Interviewer: The target is an acyl carrier protein from Burkholderiaceae, possibly just one domain of it: MADREFIDAFAALLEVPAERITDSFVMAEEAVWDSLAFLSTIALIDTHYQRVVDPVAIQSVVTFGELKRLIHAVEV

The starting binder is an antibody Fv: VH: EVQLVESGGGVVQPGGSLRLSCAASGFTFNVYDMSWIRQAPGKGLEWVSGINVYLLKKYYRDSVKGRFTISRDNSRKTLYLQMNSLRAEDTAVYYCAREDIEILSGIWLDYWGQGTTVTVSS VL: DIVMTQTPLSLPVTPGEPASISCRSNQDLSKFPGGNSLEWYLQKPGQSPRLLIYKASNRASGVPDRFSGSGAGTDFTLRISRVEAEDVGVYYCMQSHRSPFTFGQGTKVDIK

Co-folded model of the target and the binder:
């Protein structure tokens, strides 16, 4: 998985060390997980994967592993 | 033209309840987060509660948590604040405000209503 | 919670003279290039607050050029280059870096 640049950017967005961004990482437990972080994540996904993920689809995502599955599921 | 109009303020005894409304017009309501801010007589501004559009999260200052409930009705373009177990310290003018967002940059409160007055008196 | 401290709390002014208000945060408000999540609001007597400055230095639409914001990190300043009589009111800084959003105590600007 060539996700290192995304994980580094995502960790910076959330103000956590990159090594915390594992499949079990829960975004909503972070104080910085607000609408700015949420919408900025969509922009980071577009930048790193060239995919525009529907904000509604992300609403049910809890873990980083789930986020990755959503990104790859929308890859058509 | 962006407009926010609060209503539902009044005089109530301690322990009572009120429901505030904020009617929105002139913008696409269902894509903006919203906040309630209050100002006690002779005091400064105090953020009370916020509601996300996309995260579906509701935020409260600690002093109102468990007593106040923020909600929105996108079809009516209206923001609500249900206030229960009211206390004298909740006496204030209550404003609703729209949160504007610049992705990878910031959030701010760009438009405010005129306010509605809540008085909790024994 | 992020604590915002304004100085001075009261600022008597003479029309035509410059004025400055300081806002200090107990936490760094920078997060993204080109932005600090610090806003300035003016509440004129009997009115609701109005956005003046967002992201520390950007004037909101319809705000006159005599208002400017500066600063980064934890120290921010609102400047009025030539105070006019209509500028009286209470000025608040607010951080929007993290919920709960928090305001400074307010600076009352009034004519001497």

Where is the site?

Designer: It covers helical surface around target Ser35, Leu36, Phe38 and Leu39, with neighbouring helices and loops. Numbering is sequential along each chain; antibody residues are marked VH or VL, and unmarked residues are the target's. Every structure and binding change here is a computational prediction, not an observation.

Interviewer: Would VH Y54L with VH S105W be expected to raise or lower predicted binding?

Designer: Lower it, most likely. VH Tyr54, in CDR-H2, rests against Phe38, Leu39 and Pro55, and its backbone hydrogen-bonds to Gln59. VH Ser105, in CDR-H3, only grazes Leu36. The variant has no reliable pose, so lost aromatic surface and added bulk are both just possible causes.

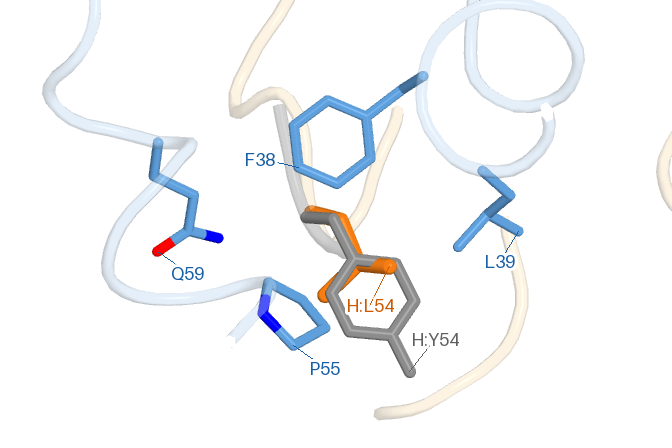
VH Y54L near Phe38, Leu39, Pro55 and Gln59, with the old side chain gray, the new one orange and target residues blue. Here and below, any dashes link polar atoms that lie close in one sampled model; the discussion ignores those that don't recur across predictions.

Interviewer: What do you anticipate from VH K57W with VH Y59V?

Designer: A predicted decline. In CDR-H2, VH Lys57 hydrogen-bonds to the Trp33 backbone, while VH Tyr59 brushes Trp33 and Asp34. Tryptophan lacks lysine's flexible, charged donor, which may matter, but the new pose is uncertain.

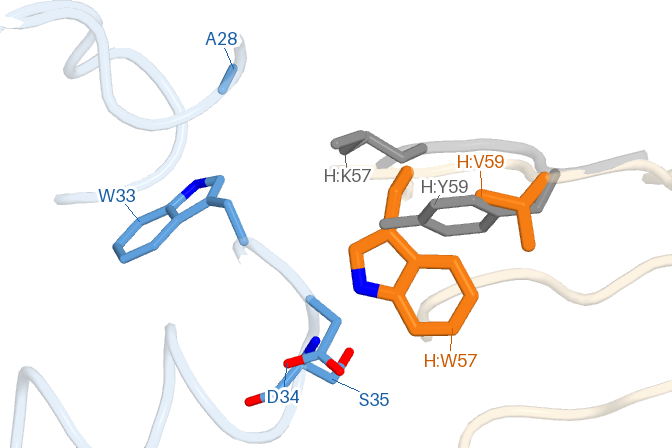
VH K57W and Y59V laid onto the earlier pose, near Ala28, Trp33, Asp34 and Ser35.

Interviewer: Does VH G106S with VH I107V outperform the best design so far?

Designer: No, it is predicted to do far worse. In CDR-H3, VH Ile107 sits against Leu36, which VH Gly106 scarcely reaches. Serine might restrict the loop, or valine might shorten a useful contact; no dependable pose emerges to decide.

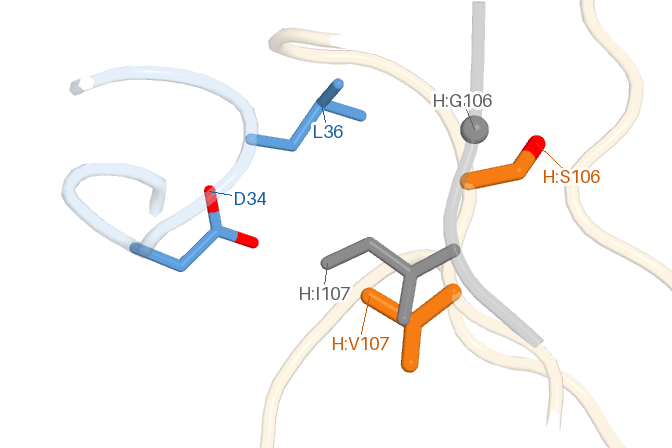
VH I107V and G106S laid onto the earlier pose, near Asp34 and Leu36.

Interviewer: Does predicted binding survive VH Y54V with VH I101F intact?

Designer: No, it weakens in the prediction. Valine removes the ring beside Phe38, while phenylalanine adds bulk where VH Ile101, in CDR-H3, fits against Ser35, Leu36 and Leu39. Either could spoil the fit, and the new contacts are unresolved.

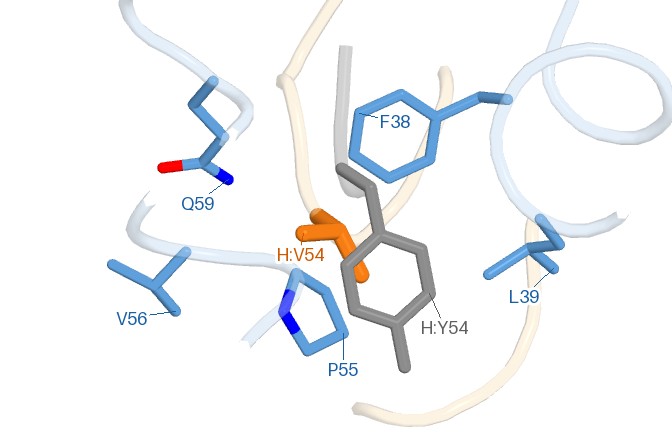
VH Y54V laid onto the earlier pose, near Phe38, Leu39, Pro55 and Gln59.

Interviewer: Do VL K31R and VL P33Y make the association less stable?

Designer: No, it is predicted to become far more stable, and both mutations are carried forward. In CDR-L1, VL Lys31 contacts Leu13 and forms a salt bridge with Glu15; arginine lies against Leu36 instead. VL Pro33 has no lasting contact, whereas tyrosine covers Ala9, Ala12 and Leu13 and hydrogen-bonds to the Ala9 backbone. VL Phe32 shifts from Leu13 and Leu36 to Ala12, and VL Arg98 reaches Val32. Broader hydrophobic coverage plausibly helps, though neither mutation is isolated.

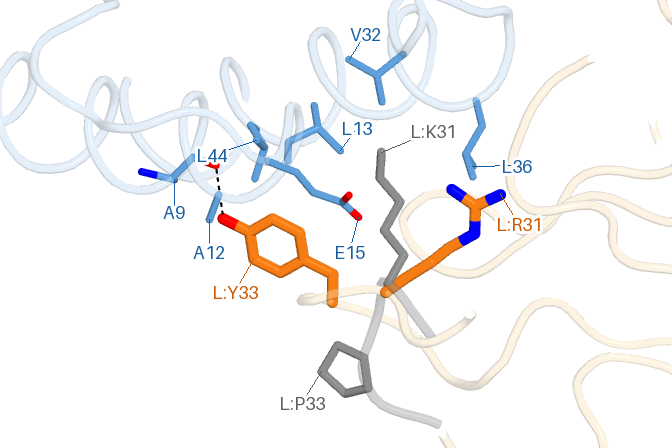
VL K31R and P33Y near Ala9, Ala12, Leu13, Glu15 and Leu36.

Interviewer: From there, would VH D33T raise or lower predicted binding?

Designer: Lower it sharply, most likely. VH Asp33, in CDR-H1, hydrogen-bonds to Ser35, and so does threonine, so the contacts don't explain the drop. A charged carboxylate may be the better partner for that hydroxyl.

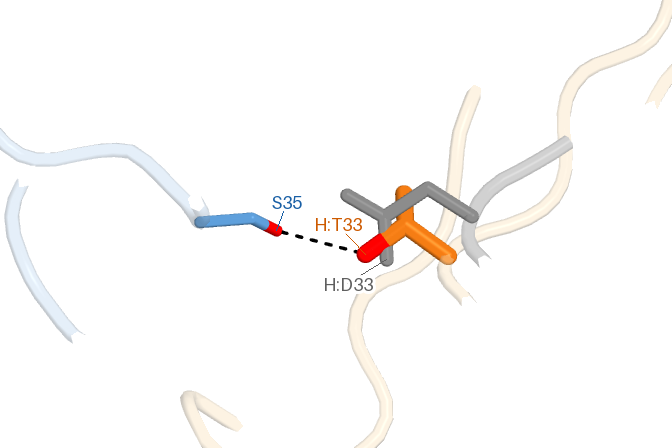
VH D33T beside Ser35.

Interviewer: What would you expect of VH D33E with VH G106A?

Designer: A decline in predicted binding. Glutamate keeps the charge and the Ser35 bond, and alanine, like glycine, hardly meets Leu36. But VH Ile101 loses Ser35, perhaps because the longer acid or the added methyl shifts the fit.

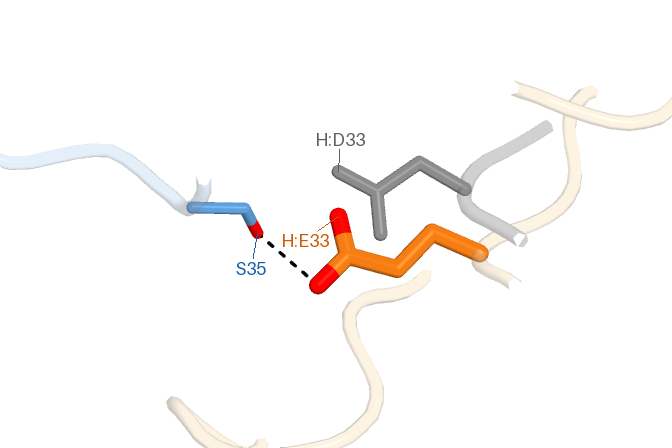
VH D33E beside Ser35.

Interviewer: Does VH D33N with VH I107F outperform the best design so far?

Designer: No, it falls far short in the prediction. Asparagine retains the Ser35 bond without the charge, and VH Asn52 gains packing there. Phenylalanine gives up isoleucine's Leu36 contact and merely skims Asp34. Either mutation could be costly.

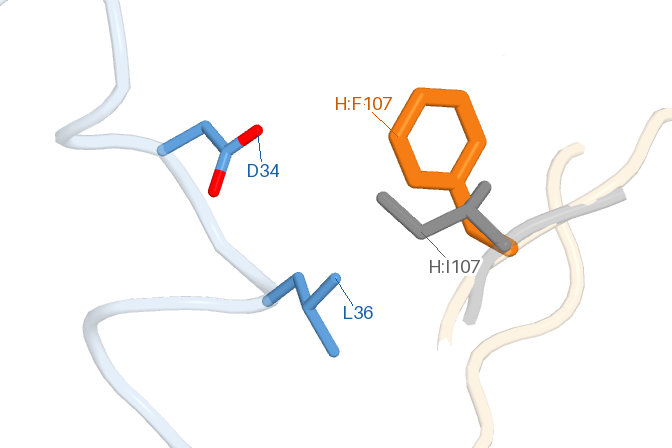
VH I107F near Asp34 and Leu36.

Interviewer: Does modelled binding survive VH S105G?

Designer: Yes, it is predicted to improve, so the glycine is kept. Both residues only graze Leu36. Elsewhere, the VL Phe32 backbone gains a hydrogen bond to Glu15 and VL Arg98 meets Ala31, while VL Tyr33 loses Ala9. The benefit seems indirect, perhaps from letting CDR-H3 settle differently.

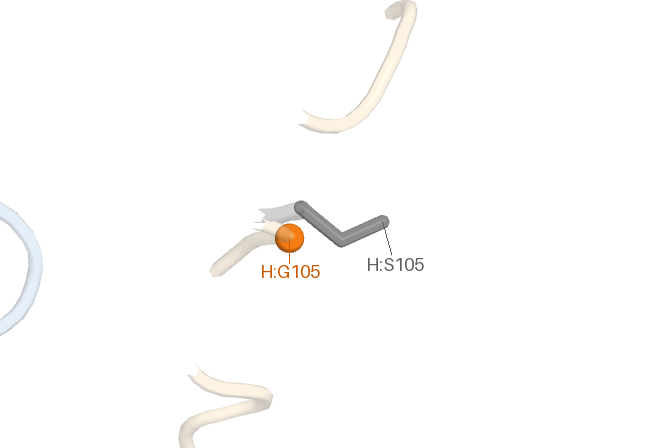
VH S105G, with no target residue close enough to be drawn.

Interviewer: Do VH Y54D and VH L55M destabilize the association?

Designer: Yes, according to the prediction. Aspartate keeps Phe38 and the backbone bond to Gln59 but loses Leu39 and Pro55. Methionine keeps leucine's contacts with Trp33, Asp34 and Phe38, adding Ser35. The VL Phe32 bond to Glu15 disappears. A small acid probably suits this greasy patch poorly.

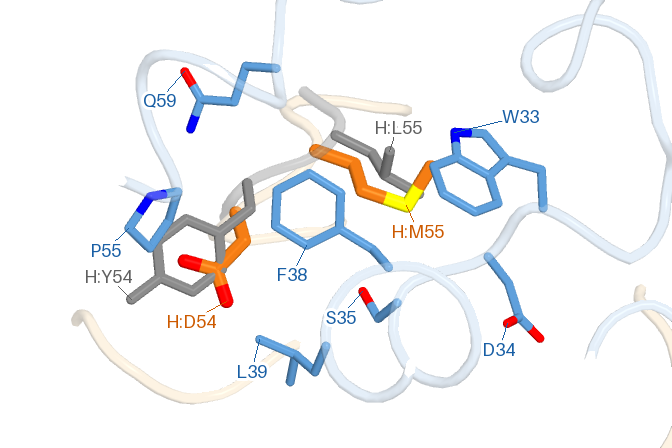
VH L55M and Y54D near Trp33, Asp34, Phe38, Leu39 and Pro55.

Interviewer: Would VH D33L with VH I103Q raise or lower computed binding?

Designer: Lower it greatly, most likely. Leucine's side chain cannot hydrogen-bond to Ser35, and glutamine puts a polar group where VH Ile103 meets Leu39 and Ser40. Both look unfavorable, though no trustworthy pose supports that reasoning.

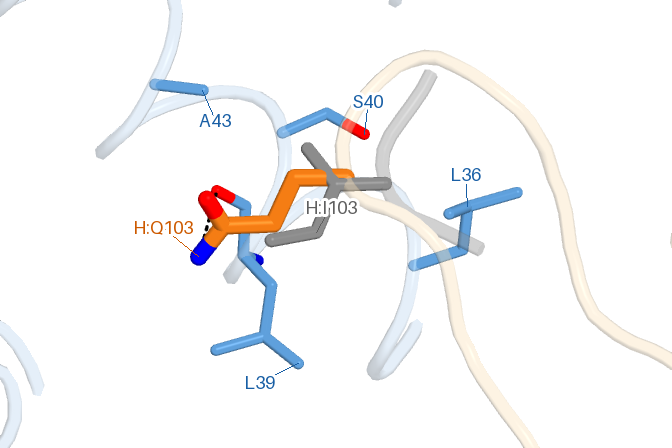
VH I103Q near Leu36, Leu39, Ser40 and Ala43.

Interviewer: What do you anticipate from VH L104T with VL F32L?

Designer: A large predicted decline. VH Leu104 lies against Ser40 and Leu44, its backbone bonded to Ser40, while VL Phe32 covers Ala12 and bonds through its backbone to Glu15. Both replacements offer less nonpolar surface, a possible cause, but their placement is uncertain.

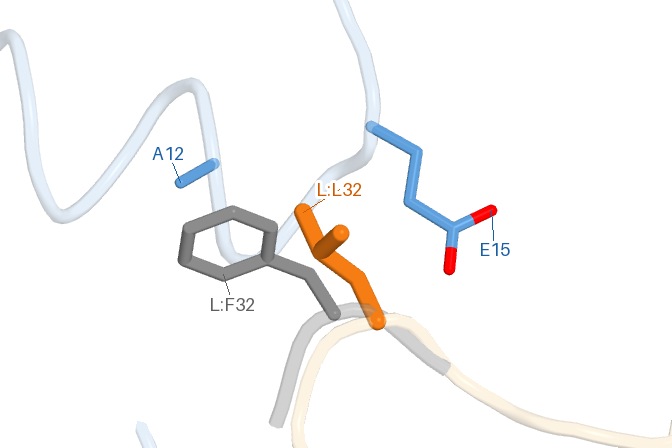
VL F32L near Ala12 and Glu15.

Interviewer: Does VH L56S outperform the best design so far?

Designer: No, predicted binding is on par, and leucine stays. It only brushes Gln59, and serine makes no persistent contact. VH Tyr54 loses Pro55, VL Phe32 its Glu15 bond and VL Arg98 its Ala31 contact, suggesting these are dispensable.

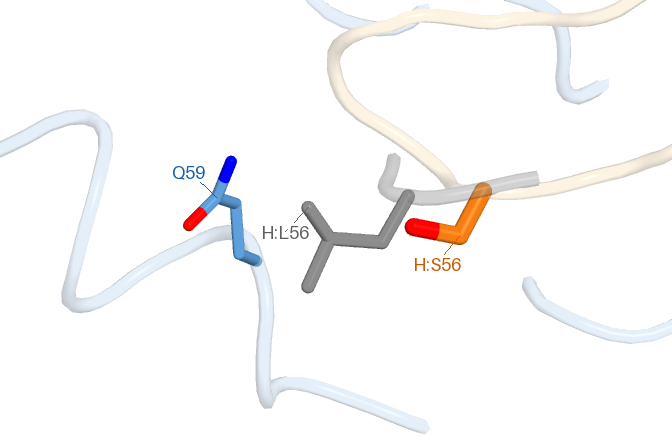
VH L56S near Gln59.

Interviewer: Does predicted binding survive VH Y54L with VH I103S intact?

Designer: No, it is expected to weaken. Leucine holds Phe38, Leu39 and the Gln59 bond but not Pro55; serine holds Leu39 but not Ser40. VH Leu104 gains Ala43, while the same two VL contacts lapse. Two smaller side chains probably cover this surface less well.

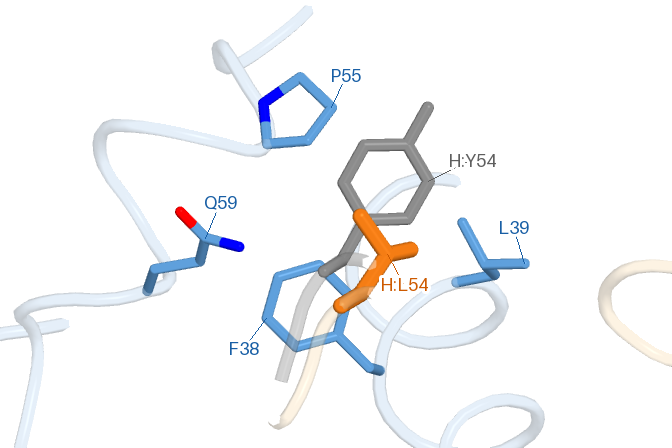
VH Y54L near Phe38, Leu39, Pro55 and Gln59.

Interviewer: Do VH N52G and VH I107V make the association less stable?

Designer: No, predicted stability rises, and both are carried forward. Glycine, in CDR-H2, gives up asparagine's hydrogen bond to Ser35, while valine preserves the Leu36 contact. VH Lys57 gains a bond to the Glu30 backbone, and VL His97 one to Glu15; the apparently dispensable contacts with Pro55, Glu15 and Ala31 go. Extra room may permit a better fit. Valine's tolerance here also casts suspicion on VH G106S in the earlier pairing.

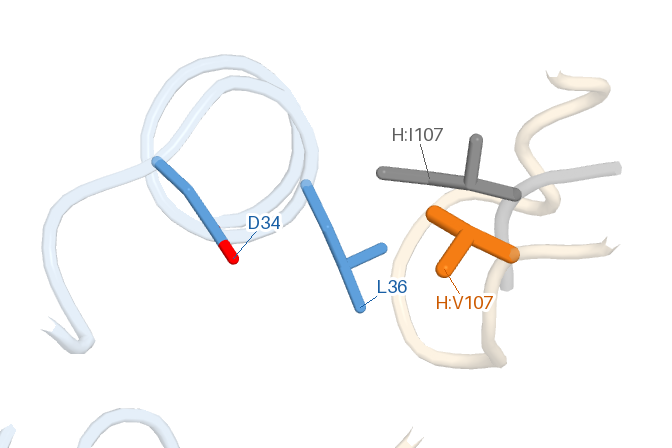
VH I107V near Asp34 and Leu36.

Interviewer: Would VH Y54H with VL Y33Q raise or lower predicted binding?

Designer: Lower it, most likely. Histidine keeps tyrosine's contacts, now Ser35, Phe38, Leu39 and Gln59. Glutamine loses the hold VL Tyr33 has on Ala12, Leu13 and Leu44, and VH Lys57 loses Glu30. VL Phe32 spreads onto Ala9, Leu13 and Leu44, apparently without making up the loss.

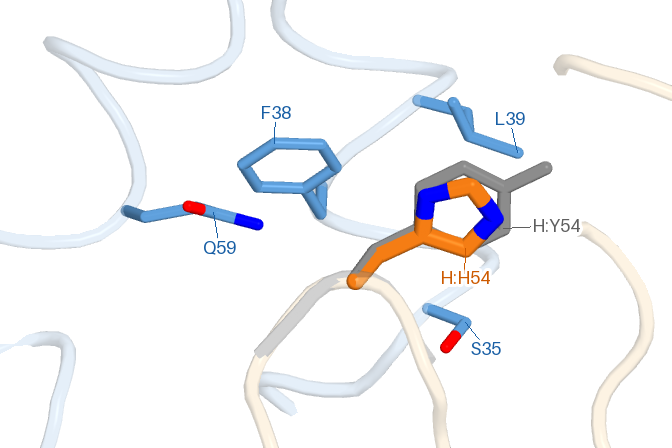
VH Y54H near Ser35, Phe38, Leu39 and Gln59.

Interviewer: What would you expect of VH L55I with VL Y33Q?

Designer: A predicted decline. Isoleucine keeps leucine's contacts with Trp33, Asp34 and Phe38, while glutamine again loses the hydrophobic patch. VL Phe32 picks up Ala9 and Leu13, and the VH Tyr54 backbone bonds to Ser35. The shared VL Y33Q is the likelier cause, though it is never isolated.

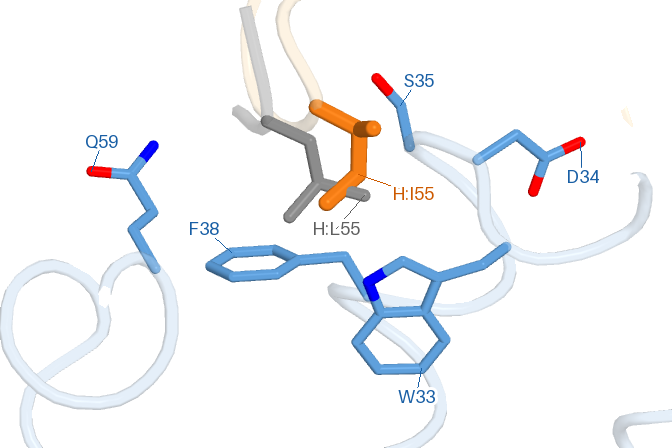
VH L55I near Trp33, Asp34 and Phe38.

Interviewer: Which design is best overall?

Designer: The one combining VH N52G, S105G and I107V with VL K31R and P33Y. It has a confidently modelled interface and is predicted to bind far better than the start: VH: EVQLVESGGGVVQPGGSLRLSCAASGFTFNVYDMSWIRQAPGKGLEWVSGIGVYLLKKYYRDSVKGRFTISRDNSRKTLYLQMNSLRAEDTAVYYCAREDIEILGGVWLDYWGQGTTVTVSS VL: DIVMTQTPLSLPVTPGEPASISCRSNQDLSRFYGGNSLEWYLQKPGQSPRLLIYKASNRASGVPDRFSGSGAGTDFTLRISRVEAEDVGVYYCMQSHRSPFTFGQGTKVDIK

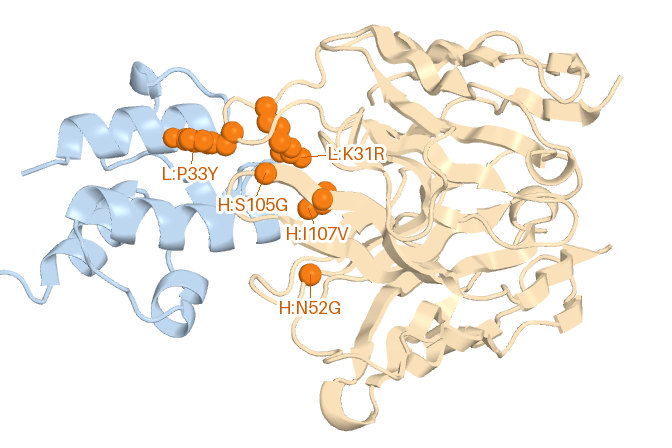
The whole final complex, with the target pale blue, the binder pale orange and side chains that differ from the start as orange spheres.

Interviewer: What does this target want from a binder?

Designer: The predictions favor broad hydrophobic coverage with well-placed polar partners. Ser35 prefers aspartate at VH 33. Phe38 and Leu39 suit tyrosine at VH 54, flanked by VH Leu55 against Trp33. Aliphatic residues at VH 101, 103, 104 and 107 cover the stretch from Leu36 to Leu44, with VL Arg31 also on Leu36. Aromatics at VL 32 and 33 cover Ala12 and Leu13. VH Lys57 donates hydrogen bonds to the target's backbone, and VL His97 and VL Arg98 engage Glu15.

Glycine is favored at VH 105 and, alongside VH Val107, at VH 52. The predictions argue against replacing VH Asp33, even when its hydrogen bond survives. More tentatively, since the evidence comes from paired mutations, they discourage shrinking either interface tyrosine, making the hydrophobic contacts polar, enlarging VH Gly106 or adding bulky aromatics to CDR-H3.